# A helical minibinder on a Caenorhabditis BTB domain-containing protein

The surface covered by this minibinder, on a BTB domain-containing protein from Caenorhabditis, was a hydrophobic patch bordered by polar loops and charged side chains. The 89-residue binder approached it with its first two helices.

Target sequence: MDEIPIGDVCYEDFALLLSTFYPDPVFPNDRTVEKLLEMGRRFLDPFVIKVTEQLYLISNNSLIENEKMLWLADEYGMSKLLEKCVRRINTVEKAKKLKKSKEYKTLSDATKLKVYERLMNFI

Starting binder sequence: SREQIREYIKQLKNMIEFAEEMMKKDELTEDEKELLEFVYRVAASTSRKLKVKDPEVDRLLRIVKKNPYDVYKMRRLLMLLLKHAKEQL

Backbone model:
Amino acid sequence: MDEIPIGDVCYEDFALLLSTFYPDPVFPNDRTVEKLLEMGRRFLDPFVIKVTEQLYLISNNSLIENEKMLWLADEYGMSKLLEKCVRRINTVEKAKKLKKSKEYKTLSDATKLKVYERLMNFI
Amino acid sequence: SREQIREYIKQLKNMIEFAEEMMKKDELTEDEKELLEFVYRVAASTSRKLKVKDPEVDRLLRIVKKNPYDVYKMRRLLMLLLKHAKEQL
């Protein structure tokens, strides 16, 4: 395990990174998900990203808007979540909402192409 | 507290959905196996925190401890824990 910097690291996020060593693992939620993803990337721990994607974000219990969720999937390479978010764009109204969002502007070219291909299926 | 129990209910529902997706697969990837091991740890912790007194939960916890990749037994365990969590709400 690489040395982890001290300072503004949230101990809940740090505990999740070490969940295999803790008897009571910390489960992701809407308040912690972005920090957990940042820490998973920063400390090169793909397991935290997988837990966050497959046990939390992909479920129906998150209140995070699809535009933000698509951005998170793009930013952190969560391909299963990305596919789900693209499939959720199934009306012109949802496509217009995404196009107007701040998240759309920062999506990768690859993800923008997937959104475009999705739109061509129902226009 | 009731808020904490509502959080357990959300977590259990998420893990049940995951187990149900794993039941559709012929083979589990190594990543999916690691996630099921994590699911076992959360289930065991949740049972202790809810102070569940149910011999069937005890039996299923023993089974999935030895084999967390038995997704059918895992789903059944999670459903029973969900029932107990809802009863405490």

The target's Pro25, Phe27, Phe47, Val51 and Leu55 formed the patch. Binder helix 2 lay across it, reaching from target Lys50 to Asp24, while helix 1 met Phe27 and the loop bearing Ser59 and Asn61. Each candidate was made from the best design so far, called the baseline, and compared with it. All structures and outcomes came from computation, and none from experiment.

## The hydrophobic patch

Against the starting design, E34R/F38Y/R41P/V42L lost heavily on predicted binding. The binder's Arg34 and Leu42 kept their predecessors' partners, and Tyr38 gave up target Pro25 and Phe27 while gaining a hydrogen bond to the Thr20 backbone. Pro41 only grazed target Pro25, against which the arginine had rested. Proline lacks the amide hydrogen that a helix needs, making it a plausible culprit, although the four mutations were not separated.

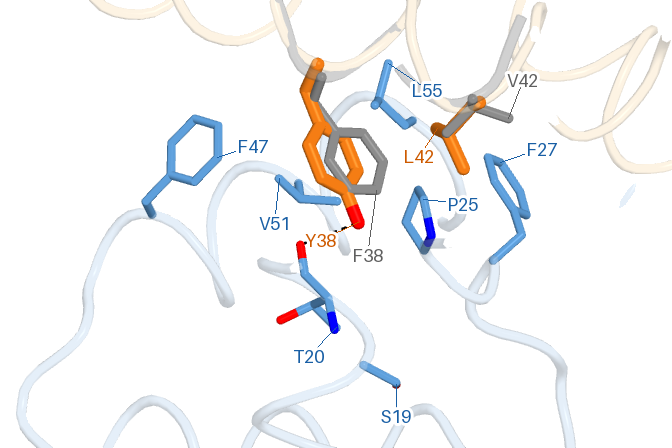
F38Y and V42L near target Thr20, Pro25, Phe27 and Phe47, with old side chains in gray, new ones in orange and target residues in blue. Here and below, any dashes link polar atoms that lie close in one sampled model; the text goes by what most predictions agree on, which may be fewer bonds.

Predicted affinity for the M15V/E32D candidate went up. In helix 1, the smaller Val15 still lay against target Phe27, whereas shortening the acid at position 32 in helix 2 removed a salt bridge to target Lys80. The binder's Asn14 and Arg48 also each lost a hydrogen bond to the target backbone, so the contacts did not explain the gain. Both mutations entered the baseline.

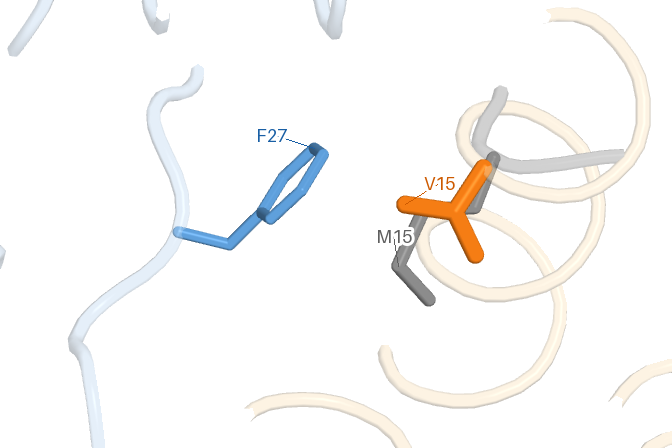
M15V beside target Phe27.

The next pair, K10N/F38Y, raised modelled binding and was also carried forward. Binder position 10 only brushed target Asn61, whether as lysine or asparagine. Tyr38, in the middle of helix 2, retained all five of the phenylalanine's hydrophobic partners and reached target Thr20 as well, although binder Lys49 lost a salt bridge to Asp24. The ring's longer reach probably helped, which suggested that the first candidate had suffered from the mutations accompanying its tyrosine.

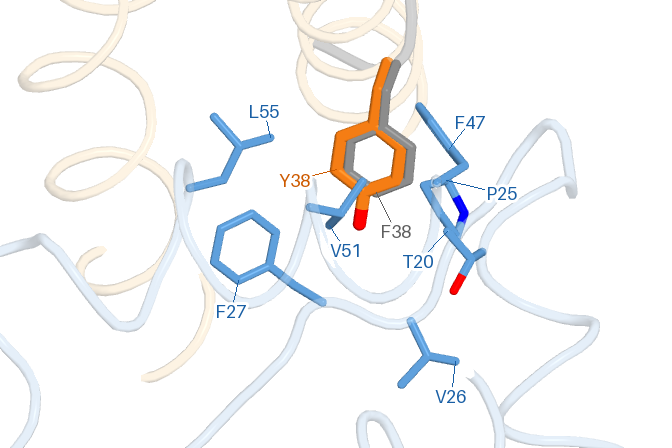
F38Y among target Thr20, Pro25, Phe27, Phe47, Val51 and Leu55.

## The flanking loops

Against the target, the N10H/R41Y candidate was predicted to perform far worse than the baseline. His10 stayed at the fringe of target Asn61. In the baseline, binder Arg41 by now formed hydrogen bonds to the backbone of target Thr20, Phe21 and Tyr22 and leaned on Phe21 and Pro25; tyrosine kept only the Pro25 contact. A salt bridge from binder Glu7 to target Arg31 also disappeared. Arginine can donate hydrogen bonds to several carbonyls at once, a role that a single hydroxyl presumably could not fill.

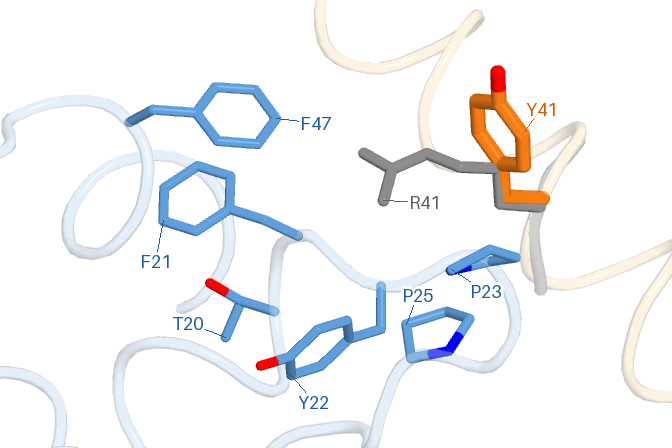
R41Y beside target Thr20, Phe21, Tyr22 and Pro25.

Compared with the baseline, N14Y/R41I lost by a wide margin on computed binding. Tyr14 spread over more of the target, including Tyr56 and Ser62, but exchanged the asparagine's hydrogen bonds to Ser59 and Asn61 for one to the Asn61 backbone. Ile41 touched only target Pro25, and binder Tyr38 lost Thr20. New hydrogen bonds from binder Glu17 did not rescue the candidate, and suspicion again fell on the missing arginine.

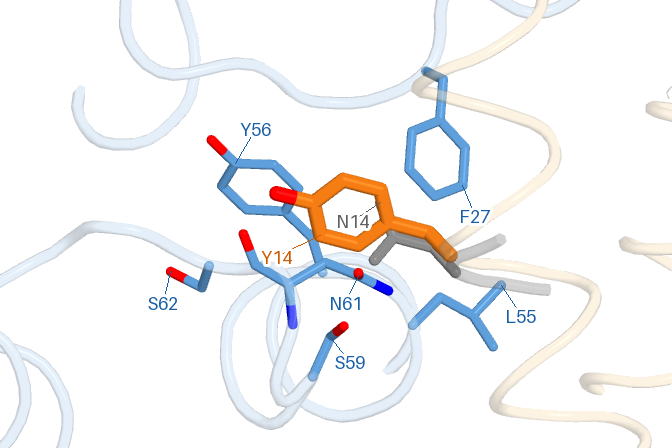
N14Y near target Phe27, Tyr56, Ser59, Asn61 and Ser62.

Expected affinity went down for D31E/Y38F/S45N/R48H, all in helix 2. Glu31 preserved the salt bridge to target Lys50, but Phe38 no longer reached Thr20. Target Asp24 lost two partners: its hydrogen bond from Ser45, whose replacement settled against Pro25, and its salt bridge from Arg48, whose shorter, largely neutral replacement made no lasting contact. Either the neglected acid or the missing tyrosine hydroxyl could have contributed.

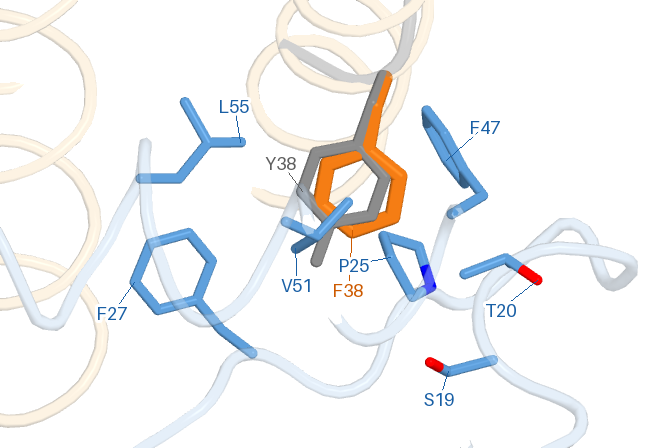
Y38F with target Thr20, Pro25, Phe27 and Phe47.

In helix 1, E7L/E17D lowered predicted binding. Leu7 could not replace the glutamate's salt bridge to target Arg31, and Asp17, like Glu17, merely skimmed the loop around target Ser59. Binder Lys49 regained its bridge to Asp24, but the charge pair lost at position 7 may have mattered more.

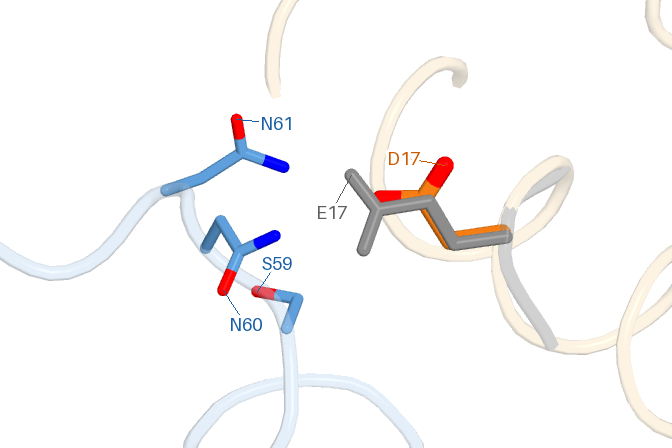
E17D near target Ser59, Asn60 and Asn61.

The I5T/N14S/E17D/E34G candidate performed better than the baseline in the calculations and replaced it. Ser14 gave up contact with target Phe27 but held the hydrogen bonds to Ser59 and Asn61 with a shorter side chain. Binder Asn10 now lay against Asn61 and bonded to it through its own backbone, while Arg48 recovered a hydrogen bond to the backbone of target Pro23. Thr5 and Asp17 had no stable partners, and Gly34 lost most of the glutamate's contact with target Phe47. The small serine may have let helix 1 sit closer to the loop, but no single mutation could be credited.

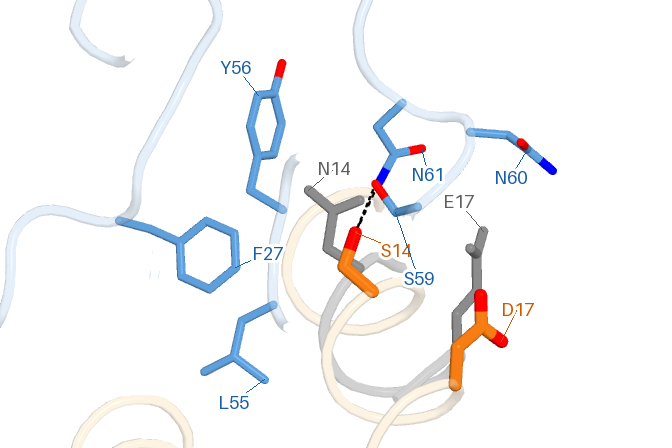
N14S and E17D beside target Phe27, Ser59, Asn60 and Asn61.

## The centre of helix 2 and its neighbours on helix 1

Against this new baseline, N10M/Y38F lost on predicted binding. Met10 touched target Tyr56 and Asn61 but no longer made the backbone hydrogen bond. Phe38 lost target Thr20 and Phe27, and binder Arg48 let go of Pro23. Added packing by the binder's Leu35, Val42 and Ser45 apparently did not repay these losses.

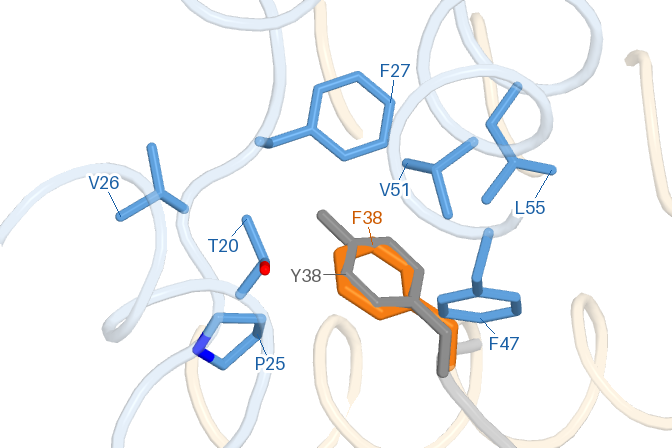
Y38F amid target Thr20, Phe27, Phe47, Val51 and Leu55.

Computed affinity for N10Y/D31Q/Y38M/R41V fell steeply. This candidate could not be placed reliably on the target, so its contacts were unknown. The replaced residues had supplied a hydrogen bond to target Asn61, the salt bridge to Lys50, the ring on the central patch and the bonds to the Thr20 and Tyr22 backbone. Changing them together probably left too little to define one orientation.

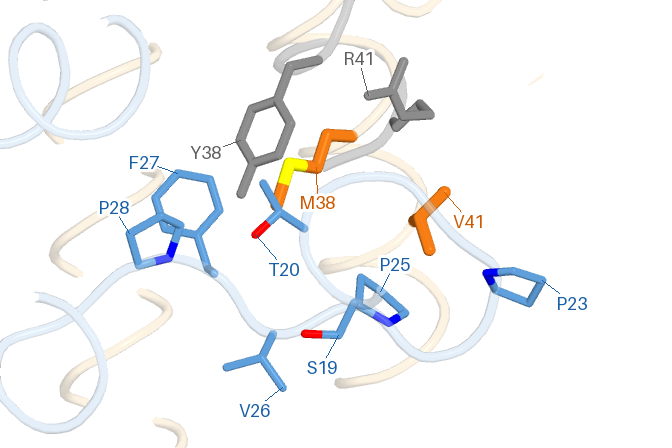
Y38M and R41V with target Thr20, Pro23, Pro25 and Phe27.

The S14A/Y38F pair reduced modelled binding. Each mutation removed one hydroxyl group. Ala14 touched target Phe27 but could not bond to Ser59 or Asn61, and binder Asn10 also lost its hold on Asn61. Phe38 covered the hydrophobic patch without reaching target Thr20. At least one of the hydroxyls therefore seemed useful, although their shares could not be told apart.

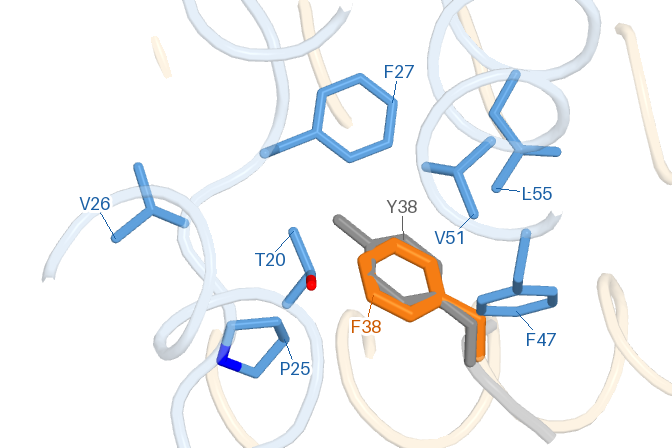
Y38F facing target Thr20, Pro25, Phe27 and Leu55.

The Q11M/Y38I candidate was expected to perform far worse against the target than the baseline. Met11 rested on target Phe27 much as the glutamine had. Ile38, however, kept only Phe47 and Leu55, losing touch with Thr20, Pro25, Phe27 and Val51. A short, branched side chain appeared unable to span this broad patch, hydrophobic though it was.

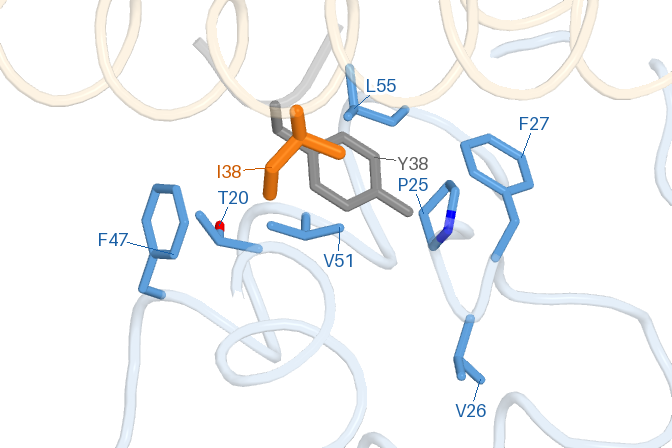
Y38I among target Thr20, Pro25, Phe27, Phe47, Val51 and Leu55.

## Along helix 2 and beyond the contact face

Set against the baseline, T5V/K49N/R75H/K83Q came out behind on predicted binding. Binder position 5 in helix 1 and positions 75 and 83 in helix 4 had no persistent target contact before or after, and position 49 remained at the edge of target Asp24. The contacts offered no clear explanation, though the candidate did shed positive charge, some of it near that acid.

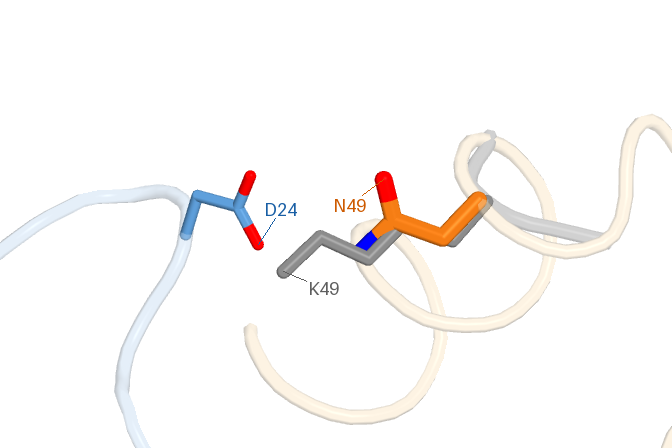
K49N beside target Asp24.

Predicted affinity for Q11R/D31S/L35Y/S45F dropped sharply, and no trustworthy arrangement of the complex emerged. In the baseline, binder Gln11 lay on target Phe27, Asp31 paired with Lys50, Leu35 fitted among Lys50, Val51, Gln54 and Leu55, and Ser45 bonded to Asp24. Bulky rings at positions 35 and 45 may have crowded the interface just as polar links at both ends of helix 2 were removed.

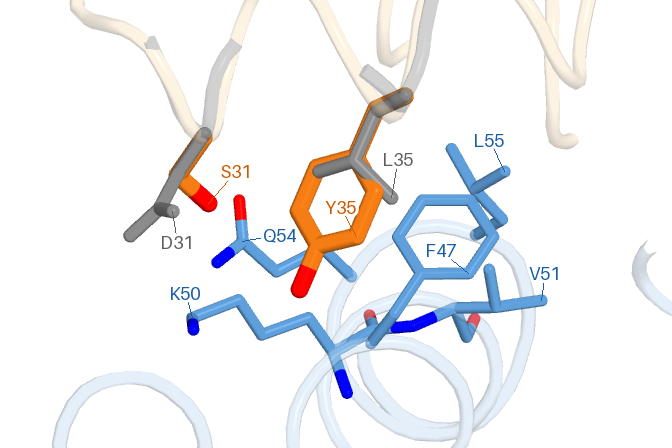
L35Y and D31S, laid onto the baseline's pose, near target Lys50, Val51, Gln54 and Leu55.

Here Y38V/V42A/S45G/R48L greatly lowered computed binding. Val38 lost target Thr20 and Pro25, Ala42 still touched Phe27, and neither Gly45 nor Leu48 engaged the target. The binder shifted, gaining some contacts through helix 1 but losing the hydrogen bonds from its Asn10 to Asn61 and from its Arg41 to Thr20. Trimming one face of helix 2 seemed to remove both the shape and the polar groups that had held it in register.

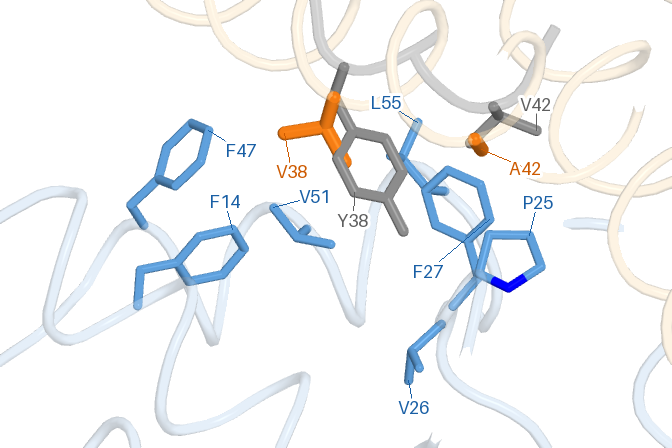
Y38V and V42A with target Pro25, Phe27, Phe47, Val51 and Leu55.

Against the target, the Y38F/K49M candidate performed worse than the baseline in the prediction. Met49 made fuller contact with target Asp24, though it offered that acid no complementary charge. Phe38 exchanged target Thr20 for Phe21, and binder Asn10 no longer nestled against Asn61. Every return to Phe38 had thus lost the Thr20 contact and fared worse, a consistent argument for tyrosine even though that mutation was never tested alone.

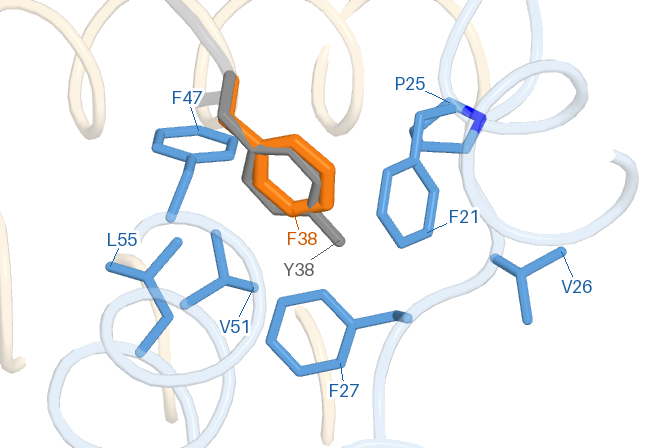
Y38F near target Phe21, Pro25, Phe27 and Phe47.

## The interface as a whole

The best design was the baseline established by I5T/N14S/E17D/E34G, which also carried M15V/E32D and K10N/F38Y. It was predicted to bind far better than the starting design, and its interface was modelled with confidence.

Final binder sequence: SREQTREYINQLKSVIDFAEEMMKKDELTEDDKGLLEYVYRVAASTSRKLKVKDPEVDRLLRIVKKNPYDVYKMRRLLMLLLKHAKEQL

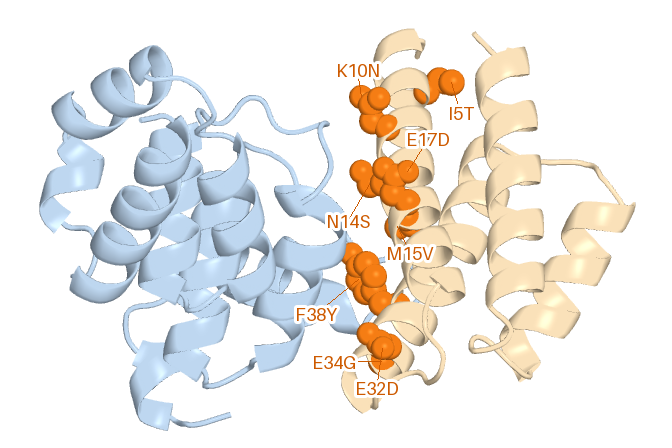
The whole final complex, with the target in pale blue, the binder in pale orange and side chains that differ from the start as orange spheres.

The predictions favored an aromatic ring at binder position 38, preferably tyrosine, spanning the target's hydrophobic patch as far as Thr20. The binder's Gln11, Val15, Phe18, Leu35, Val39 and Val42 completed the packing around it. Beside this core they favored arginine at position 41, donating hydrogen bonds to the target backbone at Thr20 and Tyr22. At the rim, the preferred design placed an acid at position 31 against target Lys50, Ser45 and Arg48 against target Asp24, and small polar residues, Asn10 and Ser14, against the target's Ser59 and Asn61 loop.

Because mutations always came in groups, these preferences remained inferences. The predictions weighed most heavily against candidates that replaced Arg41, put a non-aromatic residue at position 38, or brought bulky rings to positions 35 and 45. They also disfavored giving up hydrogen bonds and salt bridges at the rim, even in exchange for extra nonpolar contact.